Researcher: The target is ribosome-binding factor A from Rhodobacterales: MKSKFGNKGMPSQRQLRVSELIKRKLADLILRMDFFDSNISTSSISISEVRCSPDLKVATAYVLSIGEHKTEDLVALLRVNTKELRYQLGKTLDLKYTPEIRFIQDISVDQMLRTERLLKDTKASLNFED

The starting nanobody, numbered sequentially along its chain, is: EVQLQASGGGLVQAGGSLRLSCAASGRTRSIFDMAWFRQAPGKEREFVTAISLSGKDKSYTDSVKGRFTISRDNAKNTVYLEMNSLKPEDTAVYYCATSRSLLSKRAKEESYYDYWGQGTQVTVSS

Here is the predicted structure of the unmutated complex.
Amino acid sequence: MKSKFGNKGMPSQRQLRVSELIKRKLADLILRMDFFDSNISTSSISISEVRCSPDLKVATAYVLSIGEHKTEDLVALLRVNTKELRYQLGKTLDLKYTPEIRFIQDISVDQMLRTERLLKDTKASLNFED
Amino acid sequence: EVQLQASGGGLVQAGGSLRLSCAASGRTRSIFDMAWFRQAPGKEREFVTAISLSGKDKSYTDSVKGRFTISRDNAKNTVYLEMNSLKPEDTAVYYCATSRSLLSKRAKEESYYDYWGQGTQVTVSS
């Protein structure tokens, strides 16, 4: 009965291997990328995770900021550069097709920090607004 | 090199509306924060509004809050300014500008912006 945990619940070993490969290659590409004489440190951009679709046609990269820039702006920056990043990624991958690359914000750290701040600021946050 | 082309200005009666556009071309991957400034005759150029690369952070000078709305379309490399409830004191040349930096704290400063359009005239008659 494969419907119980089919592709919806668990990625295949191939998905996991390709996901980790893309994560490493993409992080290296981003670190070396010329963002056009901008005042942006490429080391401030972290790829925390990559998840591939079961058919390996789409790879979703989760983005964190390790610096002063808002993560939303870093995601927007990567989205503007997606065509170039995918092209360079394809030159380094040994796959028949390079997956479509999507970038989204990784909110897991933000959720953890918000919880810690809430626990420390309970009296100040008197349910202030909600 | 980035070129900015502002358009959409014109003559309008007080209380009217206009929509300005500013299209960027050239090295558009160097375009981050975008803003509108304006210069009335005989006055120094002043900040009007700015929008971050993600579009999530917007700022407005006090005199236009509630009347003007900035937005952007990154696929078209274009920023828009919708101006409603126009007043004669809004009469000015409106300039779009863009920065190569993501540090929106300085978004109200002229020196923060690296590329400037030639402007579009907005005239509001009483």

Modeller: All structures and binding effects here are computed predictions, not measurements.

Researcher: What happens with L53K in the binder's CDR2 and S101T in CDR3?

Modeller: The mutant ranks far lower than the starting design. Binder L53 lies against A76 and L77 on a target helix, while S101 only grazes target N39. The mutant has no reliable pose, so its contacts are unknown. A charged lysine plausibly suits that nonpolar patch poorly, but its effect cannot be separated from the threonine's.

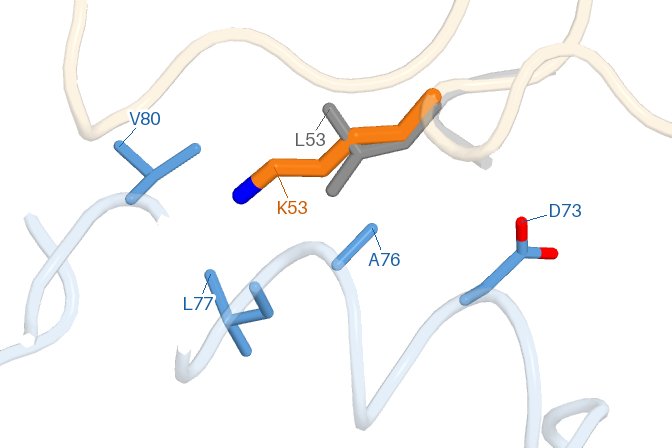
L53K is overlaid on the earlier pose near target D73, A76, L77 and V80, with the old side chain gray, the new one orange and target residues blue. Dashes in these pictures mark polar contacts in a single prediction; the text goes by what most predictions agree on, which may be fewer bonds.

Researcher: And L53R and S54K, together with R100N and S101Y?

Modeller: Predicted affinity decreases sharply. In the starting binder, S54 hydrogen-bonds to target D73 through both backbone and side chain, and R100 bonds to the backbone of target D37. No dependable complex emerges for the mutant. Positive charge near target E72 and D73 might look attractive, but long side chains may disrupt the close fit that serine allows.

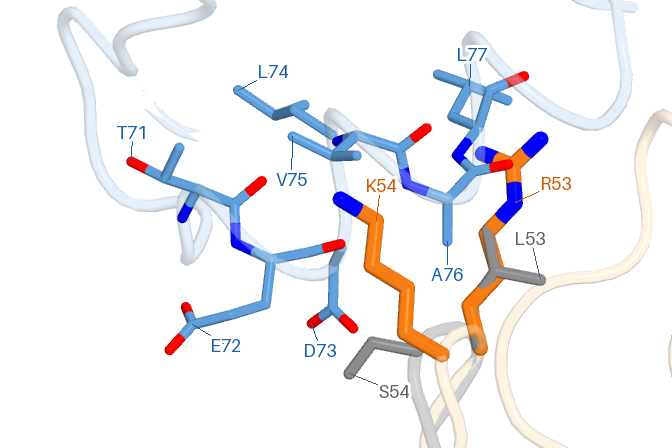
S54K and L53R are overlaid on the earlier pose beside target E72, D73, A76 and L77.

Researcher: What about F32M in CDR1 with K108R in CDR3?

Modeller: This one ranks higher and becomes the working design. Binder F32 rests against target S38, I40 and L77, and methionine keeps the hydrophobic partners, I40 and L77. Binder position 108 has no steady contact before or after. A flexible side chain may fit more easily than a rigid ring, but the contacts show no clear gain, and neither change is tested alone.

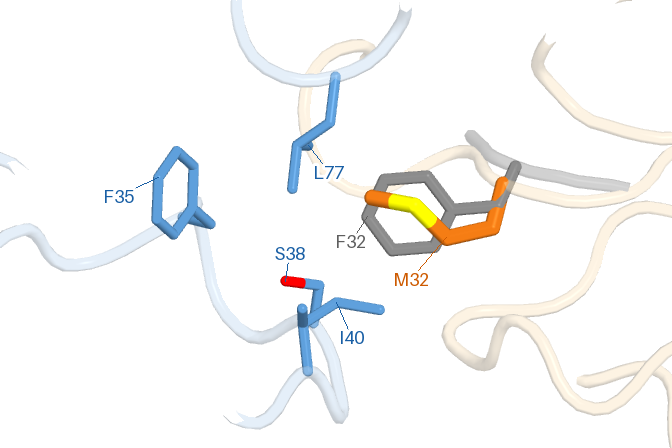
F32M is shown with target F35, S38, I40 and L77.

Researcher: How does the binder fare with L53R, D57L, S101A and L102M?

Modeller: It ranks far below the working design. Binder D57 forms a salt bridge with target K70, which leucine cannot make, and L102 sits against target I40, H69 and D73. The mutant cannot be placed with confidence. Losing the bridge and bringing arginine to target A76 and L77 are both possible causes.

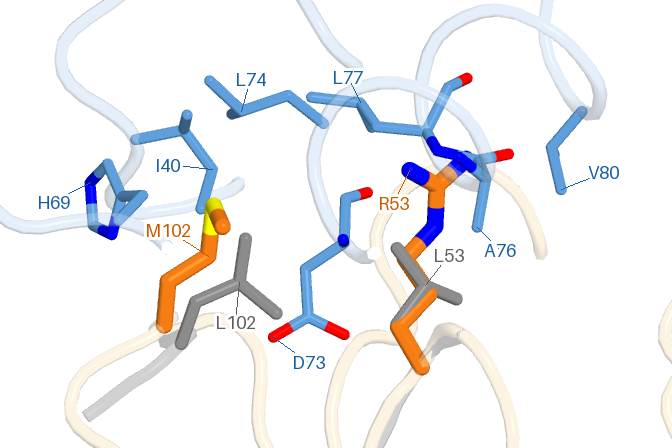
L102M and L53R are overlaid on the earlier pose among target I40, H69, D73, A76 and L77.

Researcher: What do S30E in CDR1 and L53A in CDR2 do?

Modeller: They bring a large decrease in predicted affinity. Binder S30 lies against target F36 and D37, so glutamate could be repelled by the aspartate. Alanine would also offer target A76 and L77 less surface than leucine does. Both are inferences from the old contacts, since the new pose is uncertain.

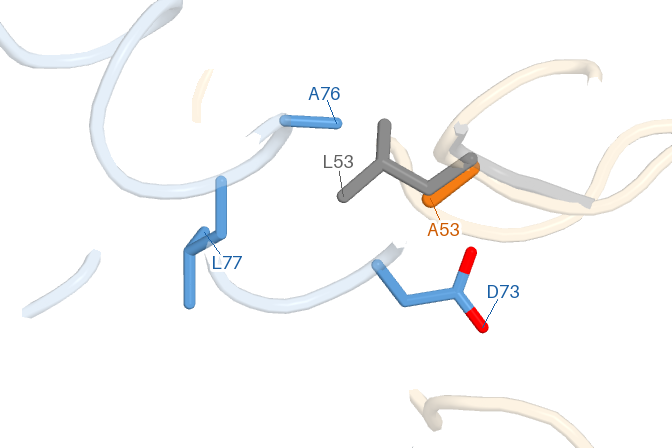
L53A is overlaid on the earlier pose next to target D73, A76 and L77.

Researcher: Suppose the binder takes R29K, S54R, R100L and S101R.

Modeller: That mutant ranks much lower, with no trustworthy pose. In the working design, R29 leans on target F36 and V80, S54 bonds to target D73, and R100 bonds to the backbone of target D37. Leucine has no side-chain hydrogen-bond donor, and arginine at binder position 54 may crowd the helix, though no single change can be blamed.

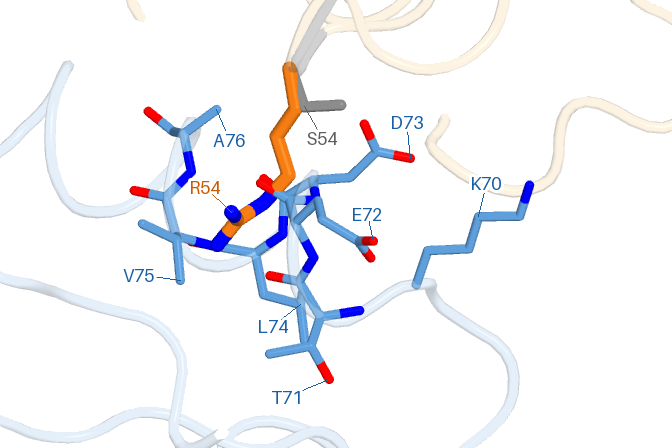
S54R is overlaid on the earlier pose near target K70, E72, D73 and A76.

Researcher: What comes of S30V, I31V, L53P and R100K?

Modeller: Predicted affinity increases, and all four enter the working design. The pose shifts. Binder residue 30 moves from target F36 and D37 to F35, and V31 meets target A76, L77 and V80, where isoleucine had no steady contact. Binder P53 rests on target D73, leaving leucine's former partners, A76 and L77. Binder K100 lies along target D37 and S38, losing arginine's bond to the D37 backbone but keeping the backbone pairing with target N39.

Elsewhere, binder R29 trades target V80 for packing and a backbone hydrogen bond at N81. Binder M32 and L102 lose target L77 and D73 respectively, and binder D57 approaches the like charge of target E72. CDR1 seems to take over the nonpolar patch from CDR2, but the credit belongs to the whole set.

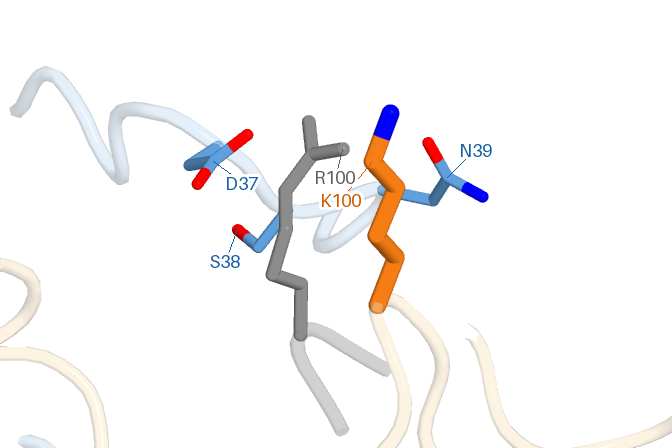
R100K is shown with target D37, S38 and N39.

Researcher: And L102F alone, in CDR3?

Modeller: The mutant ranks higher, so F102 is carried forward. In the shifted pose, binder L102 touches target H69 and makes a backbone hydrogen bond to it. Phenylalanine keeps both and also reaches target I40, D73, L74 and L77. The ring probably fills a largely hydrophobic pocket between the loops and the helix. That appears to outweigh binder V31 losing target A76 and binder S101 losing a hydrogen bond to target N39.

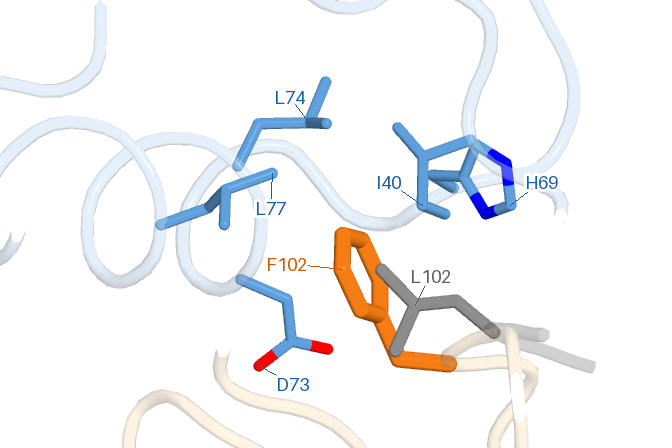
L102F is shown among target I40, H69, D73, L74 and L77.

Researcher: What is the effect of S52G and P53M in CDR2?

Modeller: Predicted affinity decreases steeply. Binder S52 hydrogen-bonds to target D73, and P53 presses against the same residue. The mutant's placement is unreliable, but glycine removes the hydroxyl, and both changes give the backbone more freedom, which could loosen the loop around that aspartate.

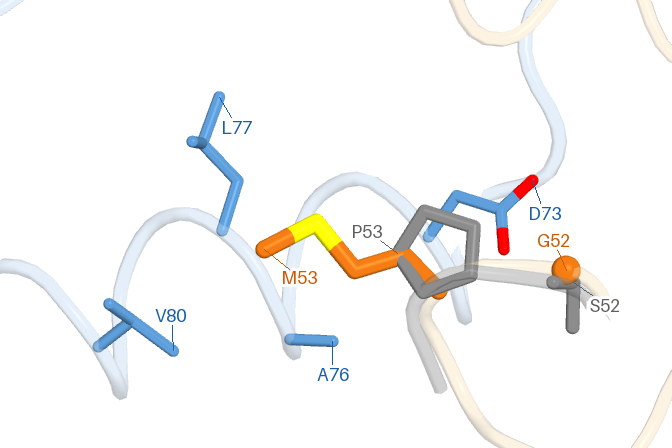
P53M and S52G are shown with target D73, A76, L77 and V80.

Researcher: How about F102W with Y115D, both in CDR3?

Modeller: The pair ranks far lower and yields no convincing pose. Tryptophan may be too large for the space binder F102 occupies. Binder Y115 also packs and hydrogen-bonds with target D37, so aspartate would put like charges together. Either could account for the result.

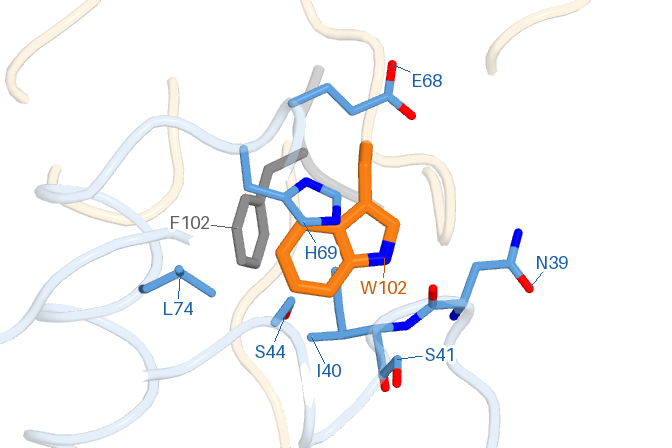
F102W is overlaid on the earlier pose near target N39, I40, H69 and L74.

Researcher: Where does K100Y with S101Y rank?

Modeller: Far lower than the working design. There, binder K100 forms a salt bridge with target D37 and pairs backbones with target N39, while S101 only brushes target N39, I40 and H69. The new contacts are unresolved, but the positive charge is gone, and adjacent aromatic rings might crowd the backbone pairing.

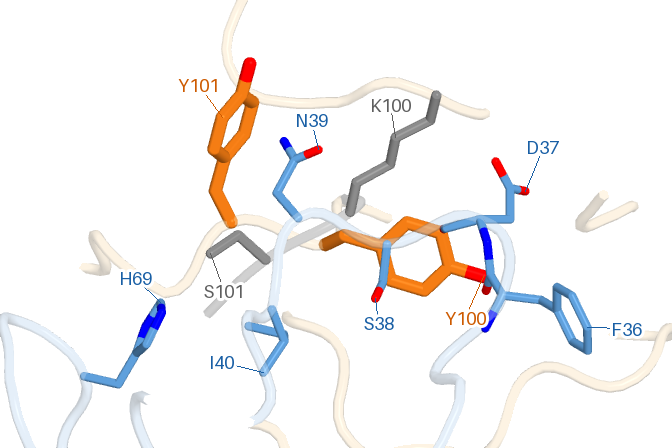
K100Y and S101Y are overlaid on the earlier pose beside target D37, S38, N39, I40 and H69.

Researcher: And R27E alone, in CDR1?

Modeller: Predicted affinity decreases greatly, and the binder has no well-defined pose. Its R27 makes only marginal contact with target D37, so direct packing does not explain this. Charge acts over a distance, though, and reversing it near that aspartate may turn attraction into repulsion. An effect on the shape of CDR1 is also possible.

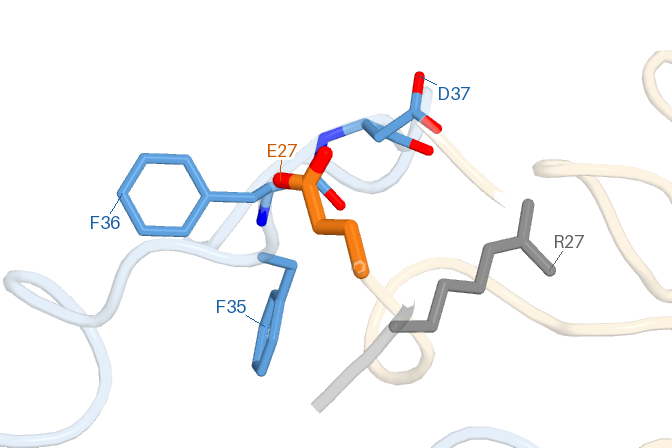
R27E is overlaid on the earlier pose near target F35, F36 and D37.

Researcher: What follows from K100G and F102D?

Modeller: The mutant ranks much lower. Glycine cannot keep binder K100's salt bridge to target D37, and aspartate replaces the ring lying against target I40, L74 and L77. Burying a negative charge there, beside target D73, is likely costly, although there is no reliable pose to confirm it.

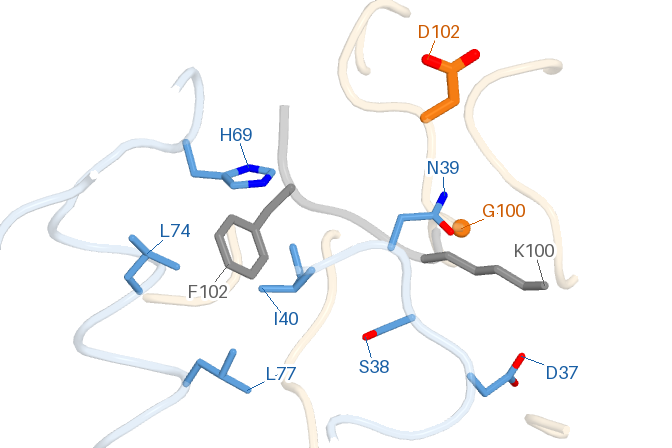
F102D and K100G are overlaid on the earlier pose with target D37, N39, I40, H69, L74 and L77.

Researcher: What about V30I in CDR1 and Y115L in CDR3?

Modeller: Predicted affinity decreases. Binder V30 sits against target F35, whereas isoleucine only skims target F35, F36, L77 and V80. Binder L115 loses tyrosine's packing and hydrogen bond with target D37 and finds no steady replacement. Both losses may contribute.

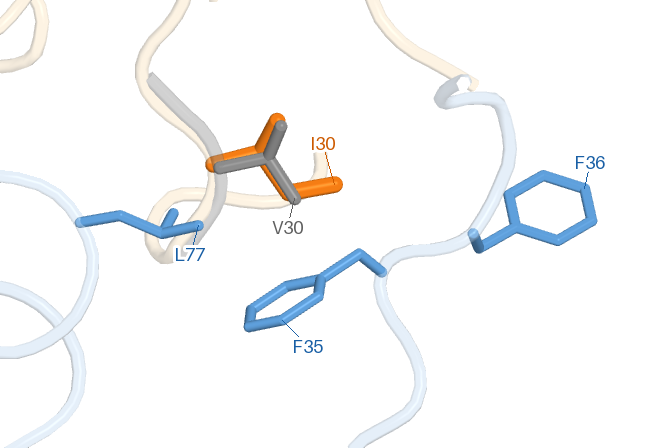
V30I is shown with target F35, F36 and L77.

Researcher: How do V31I, P53L, F102L and R108G fare together?

Modeller: They rank far lower. Three of them restore starting residues. Binder I31 loses valine's hold on target L77 and V80, L53 moves from target D73 back to A76 and L77, and L102 lacks the ring's reach to target L74 and L77 and the backbone bond to H69. Binder position 108 still has no steady contact.

Binder R29 and V30 also let go of target N81 and F35. Binder R27 gains a salt bridge to target D37 and M32 regains target L77, apparently too little to compensate.

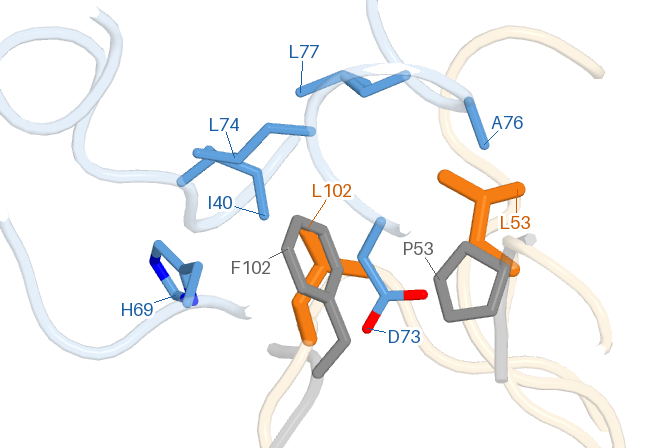
F102L and P53L are shown among target I40, H69, D73, L74, A76 and L77.

Researcher: And R29H with F102S?

Modeller: Predicted affinity decreases by a wide margin, and the pose shifts. Binder R29 lies against target N81 and E84, whereas histidine meets target F35 and bonds to the backbone of D34. Binder S102 scarcely reaches target H69 and D73. Binder V31 loses target L77 and V80, and S52 loses its bond to target D73. Emptying the pocket may let the binder slide, though the histidine could contribute too.

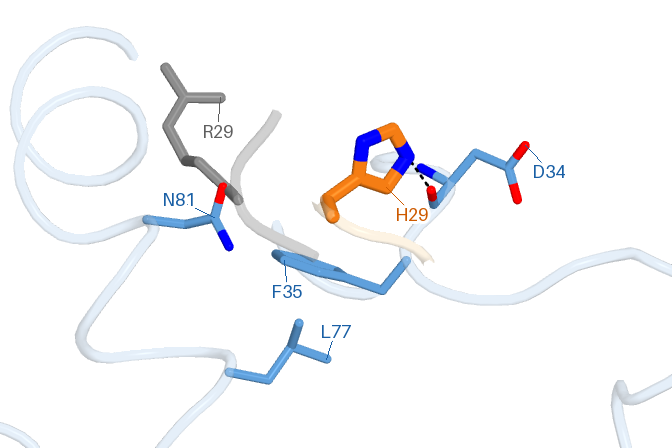
R29H is shown with the old binder overlaid on the new pose, near target D34, F35, L77 and N81.

Researcher: Which design ranks highest overall?

Modeller: The one carrying S30V, I31V, F32M, L53P, R100K, L102F and K108R. It ranks far higher than the start, and its interface is predicted with confidence.

Its sequence is: EVQLQASGGGLVQAGGSLRLSCAASGRTRVVMDMAWFRQAPGKEREFVTAISPSGKDKSYTDSVKGRFTISRDNAKNTVYLEMNSLKPEDTAVYYCATSKSFLSKRAREESYYDYWGQGTQVTVSS

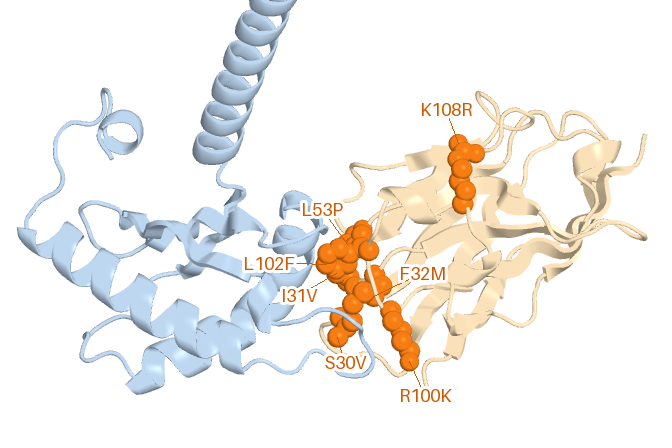
The whole final complex is shown with the target pale blue, the binder pale orange and side chains that differ from the start as orange spheres.

Researcher: So what does this target want from a binder?

Modeller: The predictions favor phenylalanine at binder position 102, set among target I40, H69, L74 and L77. It is the only gain traced to a single change. In CDR1 they favor nonpolar side chains, with V30 on target F35, V31 on target L77 and V80, and M32 on target I40, alongside R29 at target N81 and E84.

Around target D73, they favor a compact CDR2, with hydrogen-bonding serines at 52 and 54 flanking P53, while binder D57 pairs with target K70. Around target D37, they favor positive charge and hydrogen-bond donors, supplied by binder K100, Y115 and nearby R27.

The clearest thing to avoid is glutamate at binder position 27. Mutants with small polar residues or tryptophan at 102, long basic residues at 53 or 54, uncharged residues at 100, or replacements for Y115 also rank lower. Those changes always come with others, so each is a less certain warning.